Editing an antibody Fv against the protein C3MJB8

An arginine on a strand of the target, the protein with UniProt accession C3MJB8, meets the starting antibody through both side-chain and backbone hydrogen bonds. Hydrophobic strand residues, a loop and charged helices complete the site. Structures and outcomes here are computed, not measured: each effect comes from comparing predicted interfaces.

Target sequence: MRIKNKIKKRIIELIELAYITARKGDLELAREYIKLAEMYSRKGRIKIPLKYKRMFCRKCYTPLITGVTERRRIRSKILIRTCLICNWQRRYVLSRNKGSNKEN

Starting Fv: VH: EVQLLESGGDLVQPGGSLRLSCAASGFTFSDYAMSWVRQAPGKGLEWVSAISGSGYSTNYADSVKGRFTISRDNSQNTLYLQMNSLRVEDTAVYICAREDYDFWSGYYYFDHWGQGTLVTVSS VL: DIQMTQSPSSLSASVGDRVTITCRASQSISSYLAWFQQKPGKAPKSLIYAASSRQSKVPTQFSGSGSGTDFTLTISSLQPEDFATYYCQQYYSTPLTFGGGTKVEIK

Modelled complex:
Amino acid sequence: MRIKNKIKKRIIELIELAYITARKGDLELAREYIKLAEMYSRKGRIKIPLKYKRMFCRKCYTPLITGVTERRRIRSKILIRTCLICNWQRRYVLSRNKGSNKEN
Amino acid sequence: EVQLLESGGDLVQPGGSLRLSCAASGFTFSDYAMSWVRQAPGKGLEWVSAISGSGYSTNYADSVKGRFTISRDNSQNTLYLQMNSLRVEDTAVYICAREDYDFWSGYYYFDHWGQGTLVTVSS
Amino acid sequence: DIQMTQSPSSLSASVGDRVTITCRASQSISSYLAWFQQKPGKAPKSLIYAASSRQSKVPTQFSGSGSGTDFTLTISSLQPEDFATYYCQQYYSTPLTFGGGTKVEIK
């Protein structure tokens, strides 16, 4: 139990660090932090929380920075996120409840 | 409604220490990154420190690194700033600010500010 | 560190005037630029995020534009309650930094 909590903390720390590192322009180092977080997740059998999974490209492991490393388009309640490094796309159907969470 | 209420500002001598608190209510505190911003009398705004919603990532302005420690207690909905080795130039109103995230746009922004608490460091 | 240069430092205007305030970043910040309004003795109020997105309940006379290094806040028709000091702020990378402020005064 305590060891799993430490590993989960390390995963989250690495993903947060990767995002900061990418915003300072070092995408190579940022990808290495994401790869390390993924390794801890696999070896520890600890799922990365959805919030953090959405912070990086699942194909090339680049942290997704809106307007810099990713492009966003919204069409008919569908958000389309495109990684500008490898062109990987992901589609999200956004609901009224998700918008409400932002305002609460 | 979202509320941020700072406390702990006081008059202290140079070299002294002080801990500021920001009590949060009306929202799920752990979902939001938080910052401290300060404003010296008659001057502009200066960012001091930020902490992620998880509490795992912290950042500091160079002027306060090594002297100030930002922290949060997500079970008590409270943000803290421990200020050590205070200097006259730390005199300011200290304001806590909540950072929101808009998943549709992918951008973060400060959307709520507290009233501030005055810290005076007299030589 | 990213330096924010805001101009003018002050201006005088009349109710109904169009007011333009500029902010320049020392390096690209994409659209990670916010605008704040502050009245004497009060906390800042958030106006604009992401360079051009208006915060909820912010009146429509406020608009923001720009990307990269050059940004503008426009007040299309100045109202009596809009006399205040305005700050830009980059939030692209730490340390987060503010412009020096623009005081908008009644003529």

Numbering is sequential along each chain and follows no antibody scheme. Binder residues are marked VH or VL, and unmarked residues belong to the target. Each round edits the template, the best design so far.

At the start, VH Y101 and the backbone of VH F103 bond to that arginine, R72, while VH F103 and VH W104 cover nearby hydrophobic residues. VH S52, VH S54 and VH S57 hydrogen-bond to helical E16. The backbones of VL Y91 and VL Y92 engage R23, and both chains reach loop residue T66.

1. What does VH G26Y + VH W104L do? Result: Predicted affinity is about the same, and the template stays. VH position 26 has no lasting target contact with either residue. At VH 104, tryptophan lies against L79 and L94, whereas leucine meets I74 and L94, apparently trading one hydrophobic contact for another.

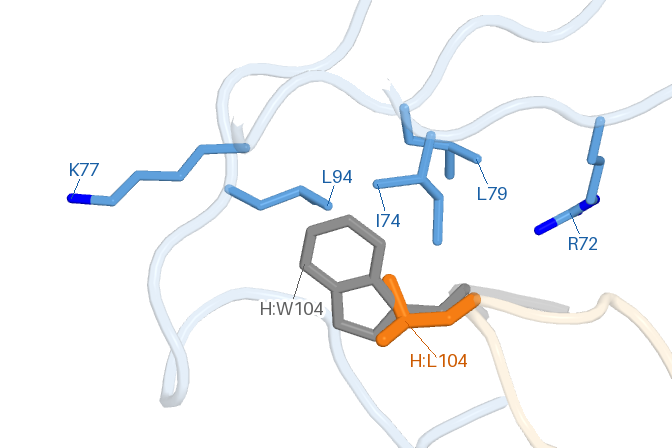
VH W104L, with the old side chain in gray, the new one in orange and target residues including I74, L79 and L94 in blue. Each close-up shows one of several predicted models, with close polar atoms joined by dashes; the text follows the consensus of the predictions, so the two can differ.

2. How does VH W104F fare? Result: Predicted affinity is lower, so the edit is dropped. Phenylalanine keeps L94 and gains a backbone hydrogen bond to R72, but loses L79 without picking up I74 as leucine does. Size alone is an unlikely explanation, since leucine is also smaller than tryptophan; the shape of the side chain may matter more.

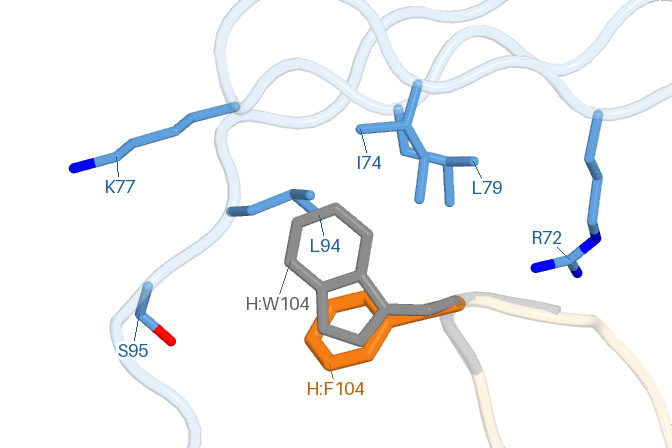
VH W104F beside target R72, I74, L79 and L94.

3. What follows from VH A50W + VH N59D + VL Y91G? Result: Predicted affinity is far higher, and this design becomes the template. VH N59 only grazes I20, but its replacement, aspartate, forms a salt bridge with K24. VH W50 just reaches I20, where alanine has no stable contact. VL G91 keeps the bond to R23, which uses the backbone and needs no ring. Pairing an acid with the helical lysine is a plausible source of the gain, though no edit is isolated.

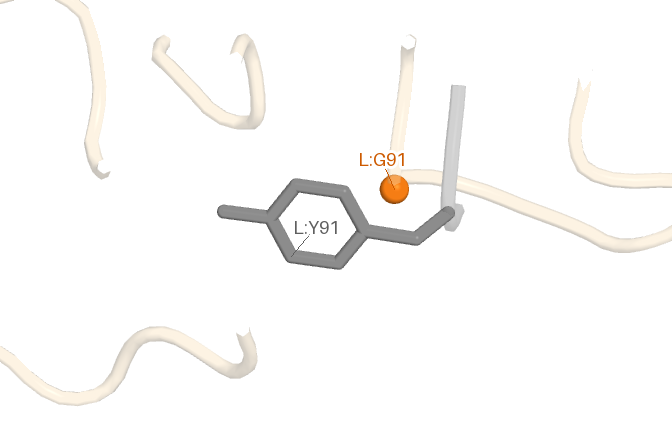
VL Y91G, with no target residue near enough to be drawn.

4. What happens with VH E99D + VL G91S? Result: There is little change in predicted affinity, and neither edit is kept. Neither acid at VH 99 holds on to the target. VL S91 merely brushes R23, in place of glycine's backbone bond. Hydrogen bonds to K51 and S100 appear elsewhere while packing against Y19, V68 and L79 is lost, so the changes may cancel.

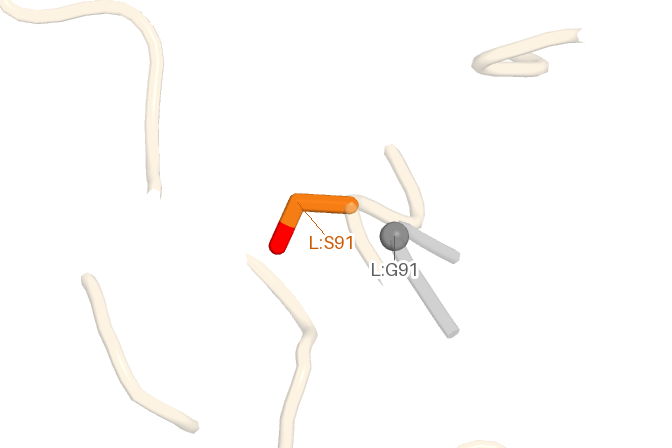
VL G91S, with no target residue within drawing range.

5. How does VH Y109S + VL G91S compare? Result: Predicted affinity stays roughly level, leaving the template in place. VH position 109 makes no consistent target contact before or after losing its ring. This time serine at VL 91 preserves the backbone bond to R23, so the edited positions do much what they do in the template.

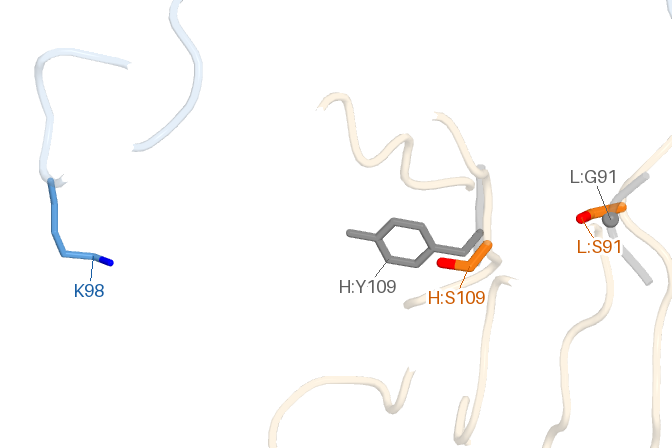
VL G91S and VH Y109S, shown with target K98.

6. What is the effect of VH F103Y + VL G91S? Result: The template stands, with predicted affinity essentially unchanged. VH F103 rests against R54, L79, Y92 and G99. Tyrosine retains the L79 packing and hydrogen-bonds to R54, but gives up Y92 and G99. The backbone bonds to R72 and R23 persist. The new polar contact may roughly repay the lost packing.

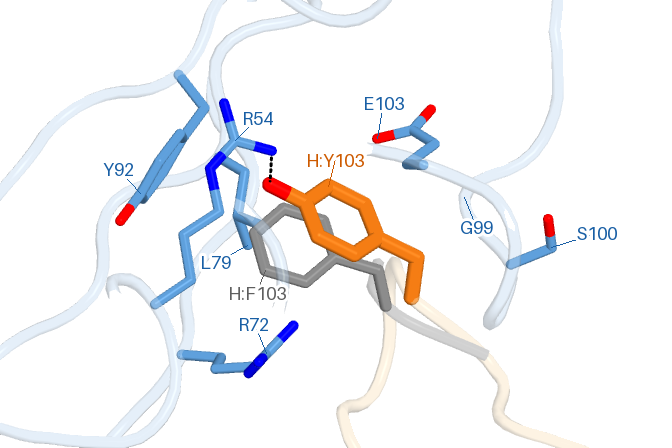
VH F103Y among target R54, R72, L79 and Y92.

7. What comes of VH Y56W + VL G91S? Result: Predicted affinity is slightly higher, and both edits enter the template. Tyrosine at VH 56 spans K9, I12 and E13, while tryptophan touches only E13; VL S91 still bonds to R23 through its backbone. The Fv shifts its position: VH S52 and VH S54 gain contacts with E16, VH S57 loses its bond there, and the VH D31 backbone reaches K51. The benefit may lie in this resettling.

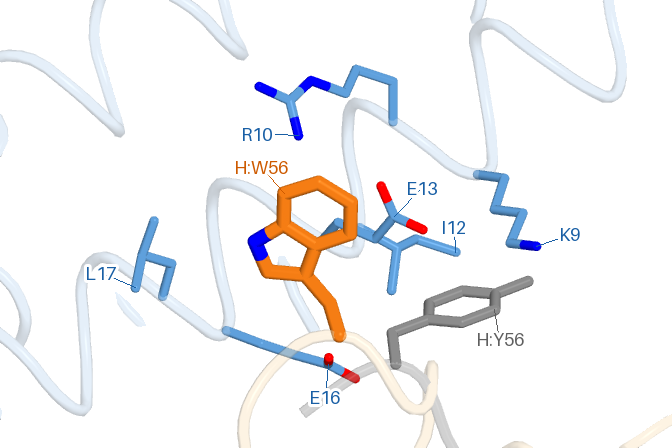
VH Y56W near target K9, I12, E13 and E16.

8. What does VH D31Y + VH W56Y change? Result: The pair gives slightly higher predicted affinity and is carried forward. The restored VH Y56 stays against E13 and adds a hydrogen bond to R10, something a tyrosine hydroxyl can accept. VH position 31 bonds to K51 through its backbone either way, and VH W104 gains contact with V93. Neither edit can be credited separately.

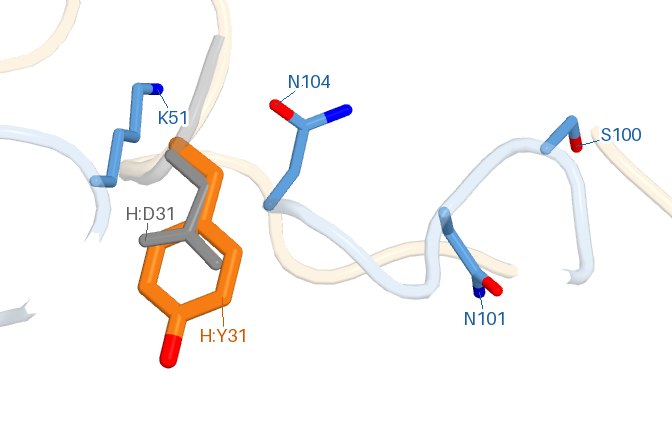
VH D31Y with target K51, S100, N101 and N104.

9. How does the design respond to VH Y31D + VL T94Y? Result: Predicted affinity comes out lower, and both edits are discarded. The backbone bond from VH 31 to K51 survives. VL Y94 settles against I20, where threonine has no regular contact. Added packing would ordinarily be expected to help, so the contacts do not explain the loss.

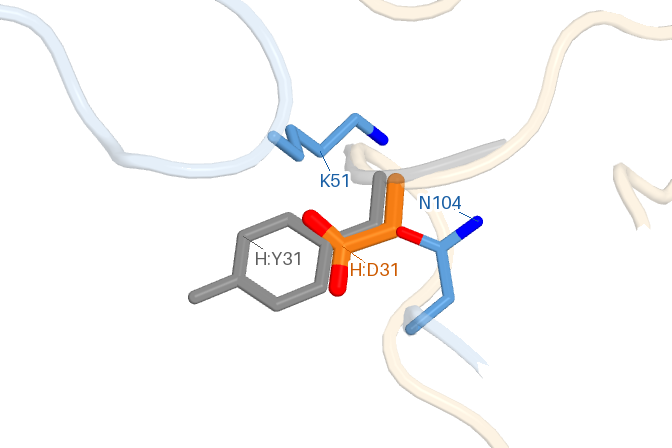
VH Y31D beside target K51 and N104.

10. What about VH Y31D + VL S28G? Result: Predicted affinity is comparable to that of the template, which is retained. VH D31 keeps the K51 bond, and VL 28 has no firm target contact in either form. The Fv moves, restoring VH Y56 contacts with K9 and I12 but parting VH W50 from I20. The comparison hints that VL T94Y is the liability in round 9, although the movement and the second edit leave doubt.

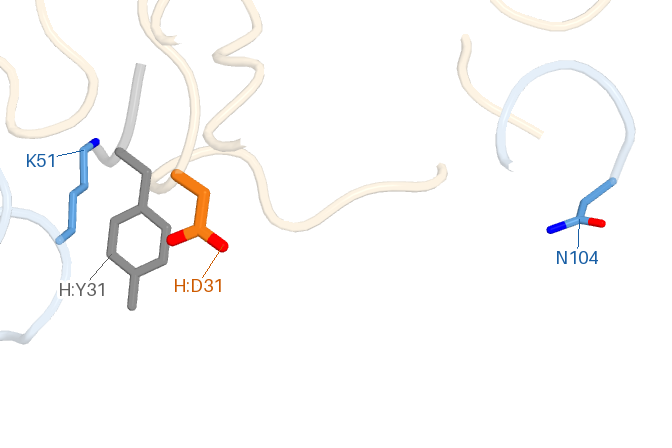
VH Y31D, shown with target K51 and N104.

11. What does VH D100Y do? Result: This edit lowers predicted affinity and is not kept. Aspartate skims target S100, in the C-terminal tail, whereas tyrosine hydrogen-bonds to it. VH E99 also gains a salt bridge with R23. These gains do not account for the outcome; removing a negative charge near so basic a target, or crowding the VH loop, may be responsible.

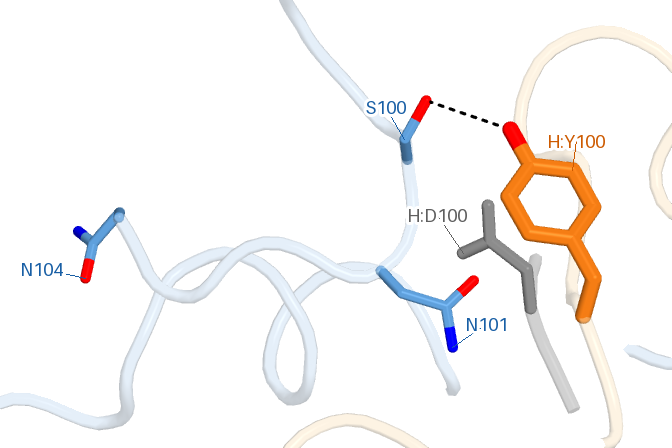
VH D100Y near target S100, N101 and N104.

12. How does VH Y31W fare? Result: Predicted affinity hardly moves, so the template keeps tyrosine. Tryptophan maintains the backbone bond to K51 and leans on K102, which also gains a hydrogen bond with VH Y32 and a salt bridge with VH D100. Contacts with this tail vary from round to round, suggesting that it is mobile and offers little grip.

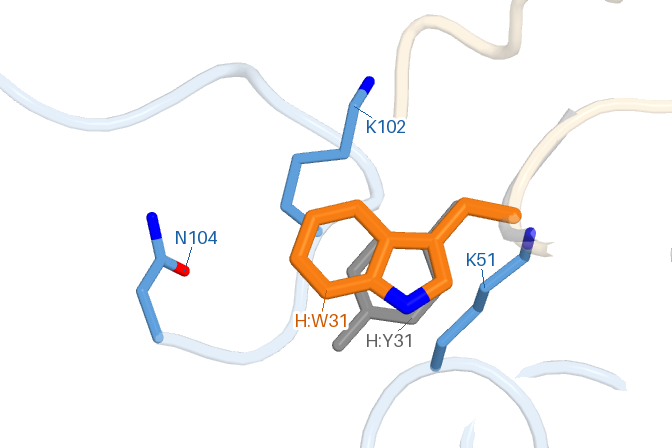
VH Y31W beside target K51, K102 and N104.

13. What happens with VH D59E + VH S105H? Result: Predicted affinity is slightly higher, making this the template. In the preceding template, VH D59 only just reaches K24. Glutamate, longer by one methylene group, forms the salt bridge again. Histidine at VH 105 touches T66 and R72 as lightly as serine does. The acid's extra reach is the likelier explanation, but the edits are tested together.

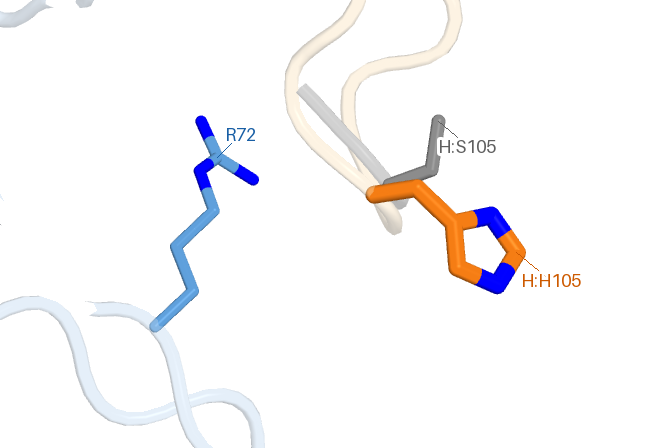
VH S105H next to target R72.

14. What follows from VH Y31D + VH E59D + VH H105T? Result: The combination has lower predicted affinity and is set aside. Shortening the acid at VH 59 loses the K24 salt bridge, and the bond from VH 31 to K51 fades to a glancing contact. VH T105 remains at the fringe of T66 and R72. This fits a role for the salt bridge, though the other edits may share the cost.

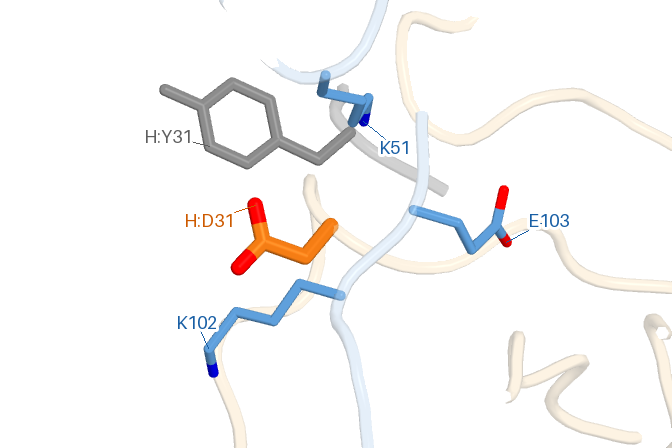
VH Y31D with target K51, K102 and E103.

15. What is the effect of VL Y32W? Result: Predicted affinity is much the same, and the template is unchanged. Both aromatic residues hydrogen-bond to the backbone of T66, and the larger tryptophan also lies against R23 and I65. That extra surface, along with new VH contacts to the tail, appears to add little.

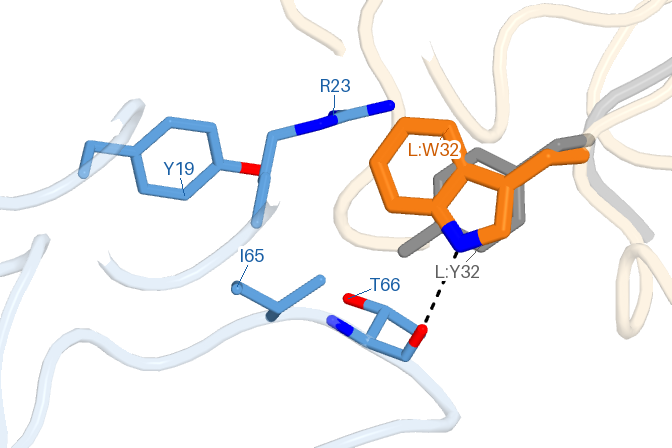
VL Y32W among target Y19, R23, I65 and T66.

16. How does VH H105Q + VL Y32W compare? Result: No clear difference in predicted affinity emerges, and neither edit is adopted. Glutamine, like histidine, only grazes T66 and R72. VL W32 preserves the bond to the T66 backbone and adds packing against R23 and T66. Elsewhere, tail contacts appear while VH F103 loses R81 and VH W104 loses I74 and K77, perhaps offsetting any gain.

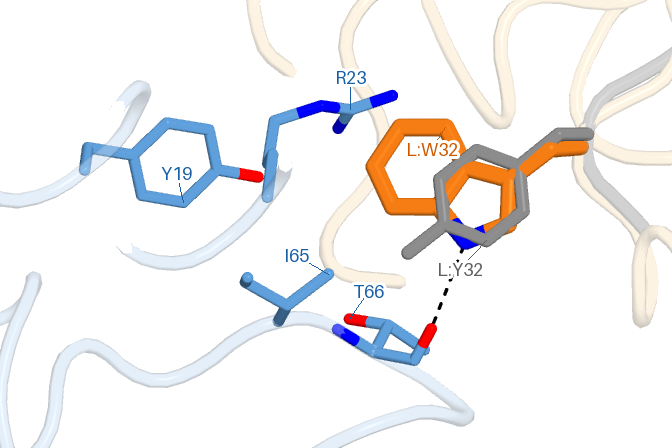
VL Y32W, shown with target Y19, R23, I65 and T66.

17. What comes of VL S30R? Result: Predicted affinity holds about steady, so serine stays. Serine has no persistent target contact, whereas arginine stretches along G67 and V68 and hydrogen-bonds to the G67 backbone. The cost of restraining a long, positive side chain against a basic protein may balance those contacts.

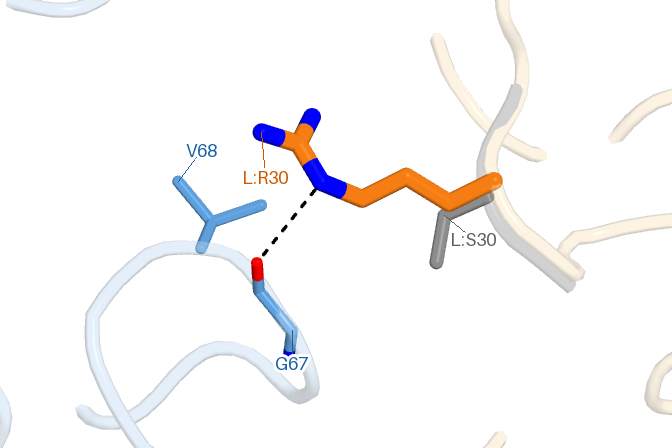
VL S30R beside target G67 and V68.

The best design overall is the template from round 13, which differs from the start by VH D31Y + VH A50W + VH N59E + VH S105H + VL Y91S. Its predicted affinity is far higher than that of the starting Fv, and its interface is modelled with confidence.

Final Fv: VH: EVQLLESGGDLVQPGGSLRLSCAASGFTFSYYAMSWVRQAPGKGLEWVSWISGSGYSTEYADSVKGRFTISRDNSQNTLYLQMNSLRVEDTAVYICAREDYDFWHGYYYFDHWGQGTLVTVSS VL: DIQMTQSPSSLSASVGDRVTITCRASQSISSYLAWFQQKPGKAPKSLIYAASSRQSKVPTQFSGSGSGTDFTLTISSLQPEDFATYYCQQSYSTPLTFGGGTKVEIK

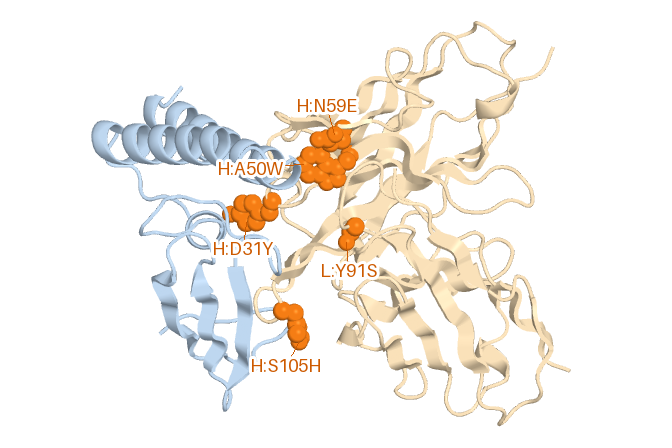
The final complex, with the target in pale blue, the binder in pale orange and side chains that differ from the start as orange spheres.

Along the target's first helix, the predictions favor an acid at VH 59 that can reach K24, with glutamate apparently better placed than aspartate. They favor it together with tryptophan at VH 50 against I20 and a small residue at VL 91, although these features arrive as a group and their separate shares are unknown. The backbones of VL 91 and VL 92 hold R23, serines at VH 52 and VH 54 bond to E16, an aromatic at VH 56 covers E13, and VH Y108 meets Y19.

On the strands and adjoining loop, the modelled interface rests on hydrogen bonds to R72 from VH Y101 and the backbones of VH F103 and VH W104, whose rings cover I74, L79, Y92 and L94. VH G106, VH Y107 and VL Y32 surround T66. Tyrosine at VH 103 and leucine at VH 104 seem tolerated in the combinations tried, as is tryptophan at VL 32 on its own.

The predictions disfavor phenylalanine at VH 104 and tyrosine at VH 100, and, less certainly, tyrosine at VL 94 and loss of the K24 salt bridge. Extra contacts with the C-terminal tail or with G67 and V68 bring no reliable predicted gain. What the predictions favor is a binder that keeps its hold around R72 while matching charge and side-chain size to the helix around I20, R23 and K24.